The starting design is an 83-residue minibinder that rests two helices against BioD, the ATP-dependent dethiobiotin synthetase from Alphaproteobacteria. All structures and effects on binding described here are computed, not measured.

Target sequence: MKTLFITATGTDTGKTYVTAALSQALSAKGRSVRVLKPVISGFDESDFQDTDTAVLLNSAGLSATKEAVEATSPWRFKEPLSPDMAAGREGREIDCKSLVRFCLKAQAGNEDCLLIEGIGGAMVPLDATHTVLDWIAELKAPALVVCGSYLGTLSHTLTTIAALRGRDITIAGVVVSESEESPVPVSETADTLTRFLDGLKIATVSRNAGPEKVLAAVSEMTGL

Starting design: SAAFERETDQVFRELMAAVEELEEPAADAATAVILRADREYDPDDEATARAYHETLQETLDLLQSDEFRGMSTEEQVAALRRI

In silico complex, binder last:
């Protein structure tokens, strides 16, 4: 089984778009794919068909049933806040060991590929002492980093990579997902990142890229 | 070798199925053994790949033993921590 953790430099960088596109493209090529969004906030239990979890399930050819949602996103919180805060609003706590074990059990499955989508950026708090960074490091999964092309993305991306490297996390590569407002062409953002991130592969994804183009952009760096 | 990697993958699948049957404290202890072994594992380094396989097999053999199954959860945690 090939496992990939999809993390990001922040919220709304295109993490779900990239993950869903990869899932759809791999499925179209006859690969079996399981997609996880283990932790999600801003989740409406009365209408979970309109959620990132449903988008991911549909990208893998699955319906967003209650059972499928539970198997994909076991940690669901109503408030659209950082997950530590959202869990606290409900008197709950995310147990990082349970989160890692959930993902490890998924790796023991029979699918060709496992795609695990994080929540927010790589240093988002999960509880009082753990962030998404701890989750990735404990799992020892290669990470694909999704960033945008908005003003300020360069500093956010370089900082995210430094944090991942500080924990000896294997970085598969970086995807520059074109932001709605992009002050320069995505190629210029990618060229700058390439100069500062020696040894990392940098790919670009336009806002209109179909699933096949997204997979093609990252297939070498991820081995997908 | 590809054959050895397939054997290791099969042991891993059987081990995770056995872990699912444990009470949470013992499941956590078994998972910690797996994650510790994985940290040293390099599939391109035959010695580390063999050590990983052996740790997974030892853990699976323990979980499947009648002695272990007869232990209390606390005793199971202690046994797993000795791996």
């Amino acid at each position: 089984m090939k496992t990939l953790f999809i993390t990001a430099t922040g919220t709304d960088t295109g993490k779900t778009y990239v993950t869903a596109a990869l899932s759809q493209a791999l499925s179209a090529k006859g690969r079996s794919v399981r997609v996880l969004k283990p932790v999600i906030s801003g989740f409406d239990e009365s209408d979970f068909q309109d959620t990132d979890t449903a988008v991911l399930l549909n990208s893998a050819g699955l319906s967003a049933t209650k059972e499928a949602v539970e198997a994909t996103s076991p940690w669901r919180f109503k408030e659209p806040l950082s997950p530590d805060m959202a869990a606290g609003r409900e008197g709950r706590e995310i147990d990082c060991k349970s989160l890692v074990r959930f993902c490890l059990k998924a790796q023991a499955g029979n699918e060709d590929c496992l795609l695990i989508e994080g929540i927010g950026g790589a240093m988002v708090p999960l509880d009082a002492t753990h962030t998404v960074l701890d989750w990735i490091a404990e799992l020892k999964a290669p990470a694909l980093v999704v960033c945008g092309s908005y003003l300020g993305t360069l500093s956010h991306t370089l900082t995210t990579i430094a944090a991942l490297r500080g924990r000896d996390i294997t970085i598969a590569g970086v995807v520059v997902s074109e932001s709605e407002e992009s002050p320069v062409p995505v190629s210029e953002t990618a060229d700058t990142l390439t100069r500062f991130l020696d040894g990392l592969k940098i790919a670009t994804v336009s806002r209109n890229a179909g699933p096949e183009k997204v997979l093609a952009a990252v297939s070498e760096m991820t081995g997908l | 070798s590809a054959a050895f990697e397939r054997e290791t993958d099969q042991v891993f699948r059987e081990l995770m199925a056995a872990v699912e049957e444990l009470e949470e404290p013992a499941a956590d202890a078994a998972t910690a053994v797996i994650l510790r072994a994985d940290r040293e594992y390099d599939p391109d380094d035959e010695a580390t790949a063999r050590a990983y396989h052996e740790t997974l097999q030892e853990t699976l053999d323990l979980l499947q033993s009648d002695e272990f199954r007869g232990m209390s959860t606390e005793e199971q945690v202690a046994a797993l921590r000795r791996i």

The binder's first helix lays Phe12, Arg13, Met16 and Glu20 along the target helix bearing Leu104, Lys105, Gln107 and Ala108. Its second helix brings Glu24 and Asp28 to the target's positive Lys97 and Arg101, then runs on toward the target's Glu138 and Lys140. Each replacement is made in the best binder so far, called the template.

## E24K

The predicted verdict on E24K is strongly detrimental. In the template, Glu24 forms a salt bridge with target Arg101 and a hydrogen bond with target Ser98. Lysine might suit the target's nearby Asp95, but it probably repels Arg101, and the design has no reliable docked position.

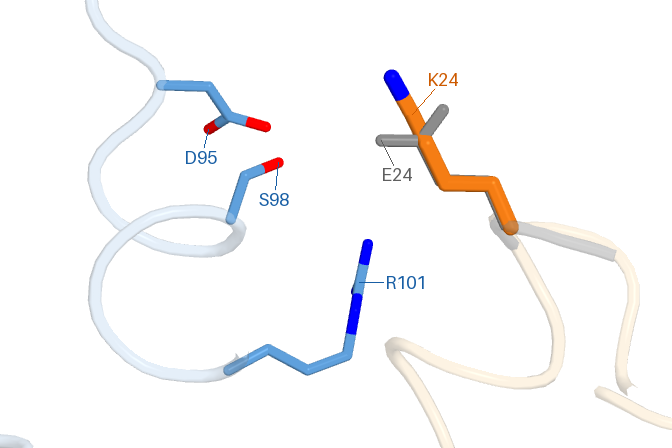
E24K laid onto the template's pose near target Asp95, Ser98 and Arg101, with the old side chain gray, the new one orange and target residues blue. The close-ups each come from a single predicted structure, whose polar contacts are dashed; the description keeps to bonds found in a majority of the models.

## E20W+R39V

With E20W+R39V, interaction with the target is expected to be heavily disfavoured. The template's Glu20 lies against target Lys105, and its Arg39 pairs with target Glu138. Both replacements put a hydrophobic group where a complementary charge was, so either could be responsible.

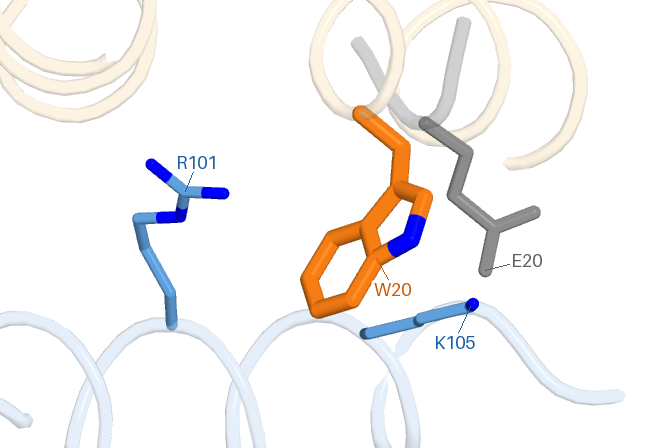
E20W beside target Arg101 and Lys105.

## R13M+T31W

In silico, the affinity of R13M+T31W declines relative to the template. Binder Arg13 touches target Ala108, while binder Thr31 only grazes target Arg101 and Leu104. Tryptophan may be too bulky for that gap, though its effect cannot be separated from the loss of the arginine.

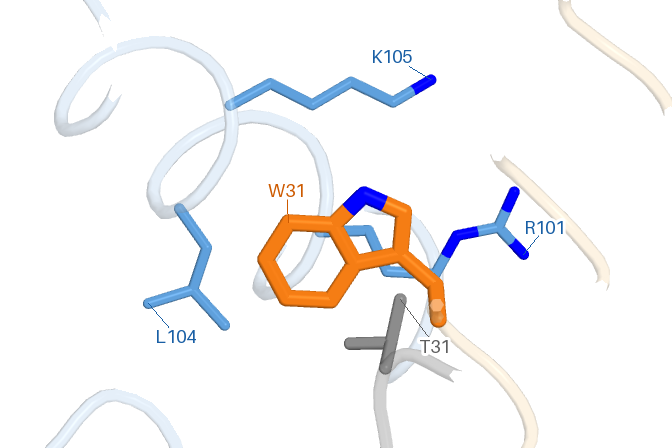
T31W with target Arg101, Leu104 and Lys105.

## D38E

When D38E is introduced into the template, predicted binding weakens. Binder Asp38 has a backbone hydrogen bond with target Lys140. Glutamate keeps the charge and adds one carbon, so that contact offers no clear explanation, and the new pose is uncertain.

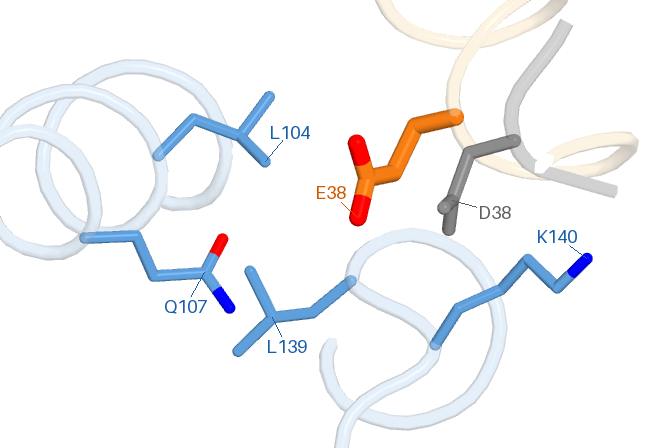
D38E among target Leu104, Gln107, Leu139 and Lys140.

## F12Y

Modeling suggests that F12Y greatly loosens binding. The template's Phe12 sits against target Gln107 and Ala108. Tyrosine adds only a hydroxyl, which may lack either room or a hydrogen-bonding partner there.

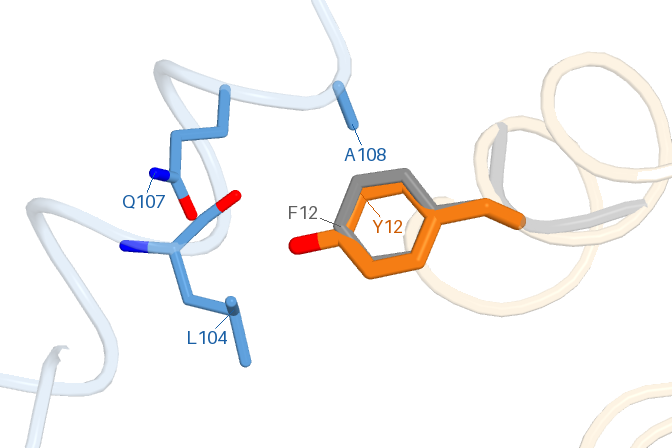
F12Y overlaid on the template's pose, with target Leu104, Gln107 and Ala108.

## E20K

Predicted affinity for E20K is badly compromised. The replacement puts a positive charge where the binder's acidic Glu20 met target Lys105. Repulsion between the lysines is a likely cause, although no dependable pose is available to confirm it.

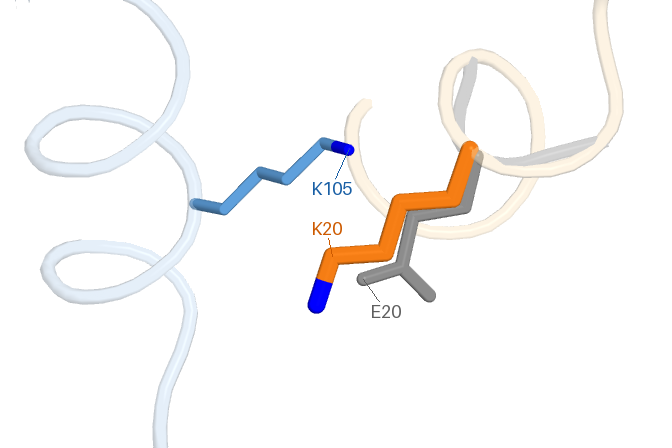
E20K overlaid on the template's pose beside target Lys105.

## I34L

For I34L, the computed verdict is a large loss. Binder Ile34 makes no consistent contact with the target, so the interface does not account for this. Moving the side chain's branch point might disturb the binder's own packing.

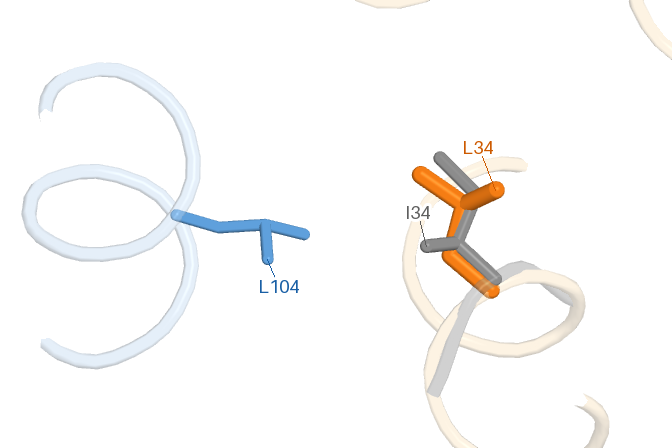
I34L overlaid on the template's pose, with target Leu104.

## D38L

Under D38L, interaction with the target is predicted to be favoured. Binder Leu38 keeps the backbone hydrogen bond with target Lys140 and now also nestles against that residue. Lysine has a long hydrocarbon stem beneath its charge, which plausibly suits leucine better than aspartate or glutamate. This design becomes the template.

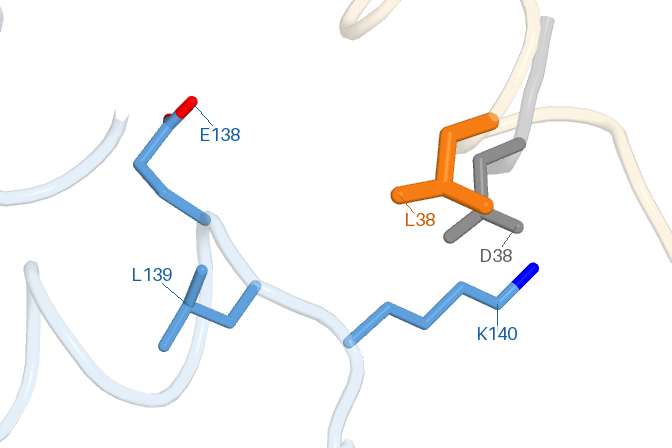
D38L next to target Glu138, Leu139 and Lys140.

## D28S

The computed affinity of D28S falls far below that of the new template. There, binder Asp28 forms a salt bridge with target Arg101. Serine is shorter and neutral, so the loss of this charge pair probably explains the drop.

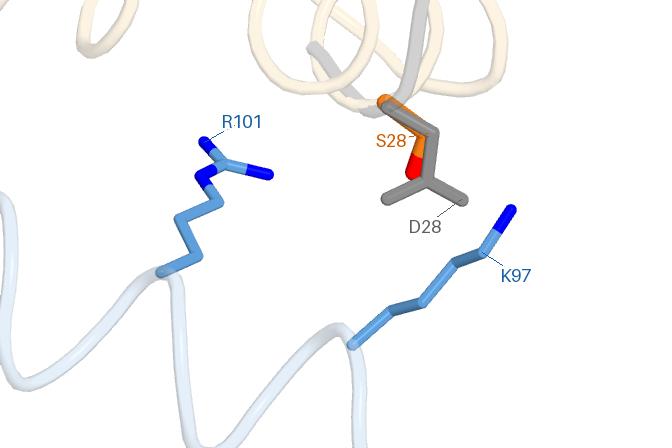
D28S with target Lys97 and Arg101.

## L38F

Introducing L38F sharply weakens predicted binding. The template's Leu38 fits against target Lys140, whereas the phenylalanine design finds no convincing placement. Being hydrophobic is apparently not enough here, and a rigid ring may be too large or poorly shaped for the site.

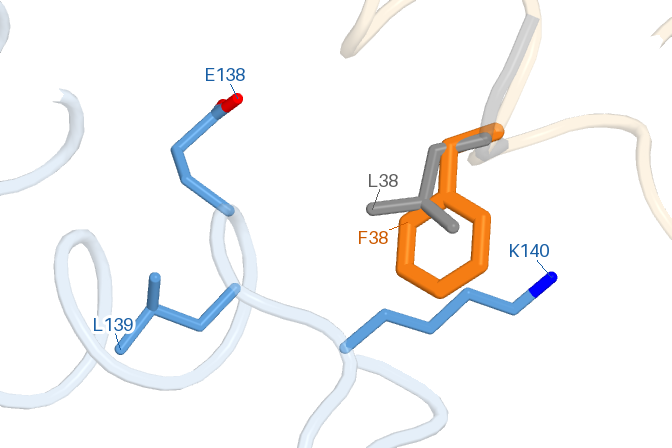
L38F next to target Glu138, Leu139 and Lys140.

## D9E

The modeled complex suggests that D9E tightens binding. Binder Asp9 has no lasting contact with the target, but Glu9 forms a hydrogen bond to the backbone of target Met1. The extra carbon seems to supply the necessary reach. D9E joins D38L in the template.

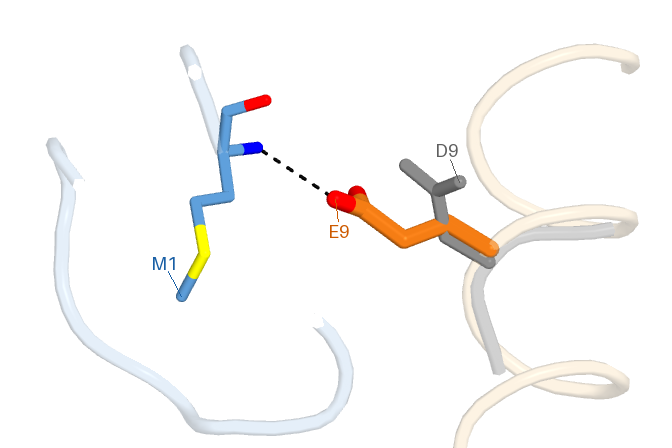
D9E and target Met1.

## A32D+R69K

Predicted affinity for A32D+R69K is improved. Where binder Ala32 had no regular partner, Asp32 leans on target Lys97 and forms a salt bridge with it, although binder Leu35 loses touch with target Leu104. Binder position 69, on the fourth helix, has no stable target contact as arginine or lysine. The new charge pair is a plausible explanation, but neither replacement is tested alone. Both enter the template.

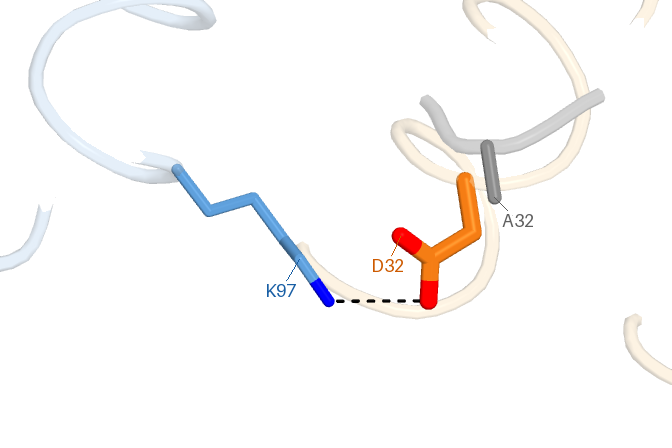
A32D and target Lys97.

## F12I+E20N

F12I+E20N is computed to be highly detrimental. The template's Phe12 now spans target Leu104, Gln107 and Ala108, while Ile12 merely brushes Ala108. Binder Asn20 still lies against target Lys105, but offers a hydrogen bond in place of Glu20's salt bridge. Reduced packing and lost charge may both contribute.

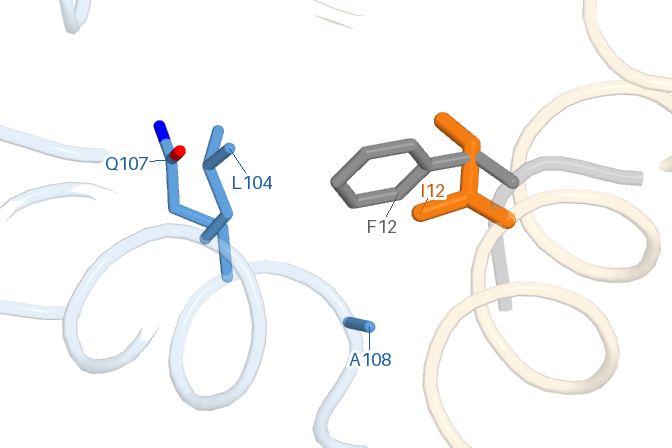
F12I with target Leu104, Gln107 and Ala108.

## F12Q+D28R

With F12Q+D28R, binding is expected to be strongly disfavoured. Glutamine removes the binder's ring from the patch around target Ala108, and arginine reverses the charge that paired with target Arg101. Either could do harm, and the pose is too uncertain to say more.

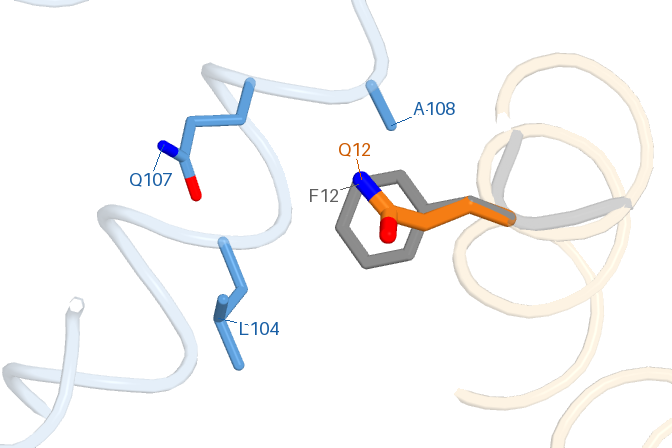
F12Q overlaid on the template's pose, with target Leu104, Gln107 and Ala108.

## F12M+L35H

In silico, F12M+L35H has much lower affinity than the template. Flexible methionine may not reproduce the flat face of binder Phe12, and polar histidine seems a poor substitute for binder Leu35 against target Val100. This design cannot tell us which matters more.

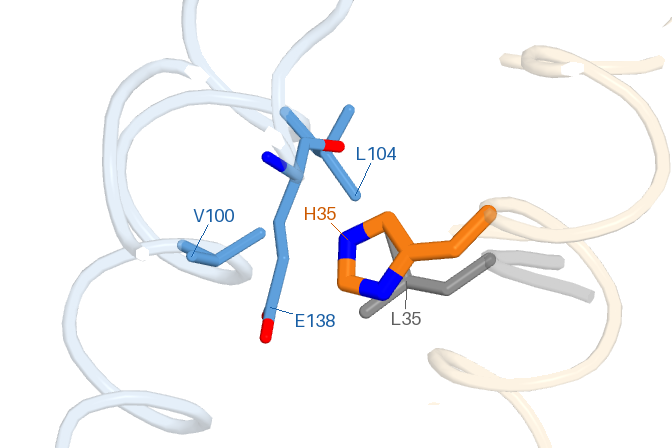
L35H among target Val100, Leu104 and Glu138.

## V19H

When V19H is introduced, predicted binding is essentially unchanged. Binder Val19 hardly reaches target Arg101, whereas His19 rests against it. Meanwhile, binder Asp28 switches its salt bridge from target Arg101 to Lys97, and binder Leu35 loses contact with target Val100. The gains and losses may cancel, and the template keeps valine.

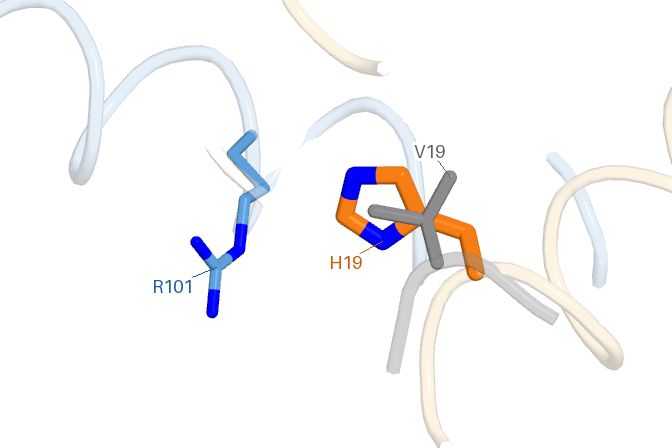
V19H beside target Arg101.

## The final design and what BioD wants

The best design overall is D9E+A32D+D38L+R69K. It is predicted to bind far better than the start, with a confidently modeled interface.

Final design: SAAFERETEQVFRELMAAVEELEEPAADAATDVILRALREYDPDDEATARAYHETLQETLDLLQSDEFKGMSTEEQVAALRRI

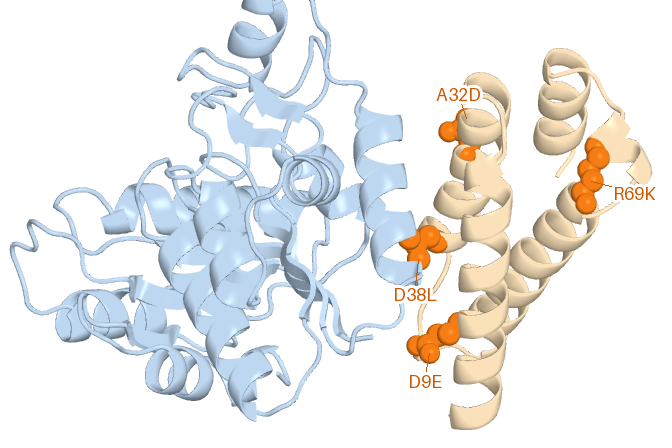
The final complex, with the target pale blue, the binder pale orange and the side chains that differ from the start as orange spheres.

The predictions favor a binder that meets this target's positive side chains with acids: Glu20 for target Lys105, Glu24 and Asp28 for target Arg101, and probably Asp32 for target Lys97. The binder's Arg39 makes the opposite pairing with target Glu138, and its Glu9 is long enough to reach the backbone of target Met1.

They also favor nonpolar side chains of the proper shape. Binder Phe12 and Met16 cover the patch around target Leu104 and Ala108, binder Leu35 meets target Val100, and binder Leu38 suits target Lys140 better than either acid or phenylalanine.

Avoid reversing or removing the interface charges, and be wary of adding large rings. Every design that replaces binder Phe12 fares far worse, though only F12Y tests that position alone. Even a conservative replacement with no evident interface role, such as I34L, can carry a large predicted cost.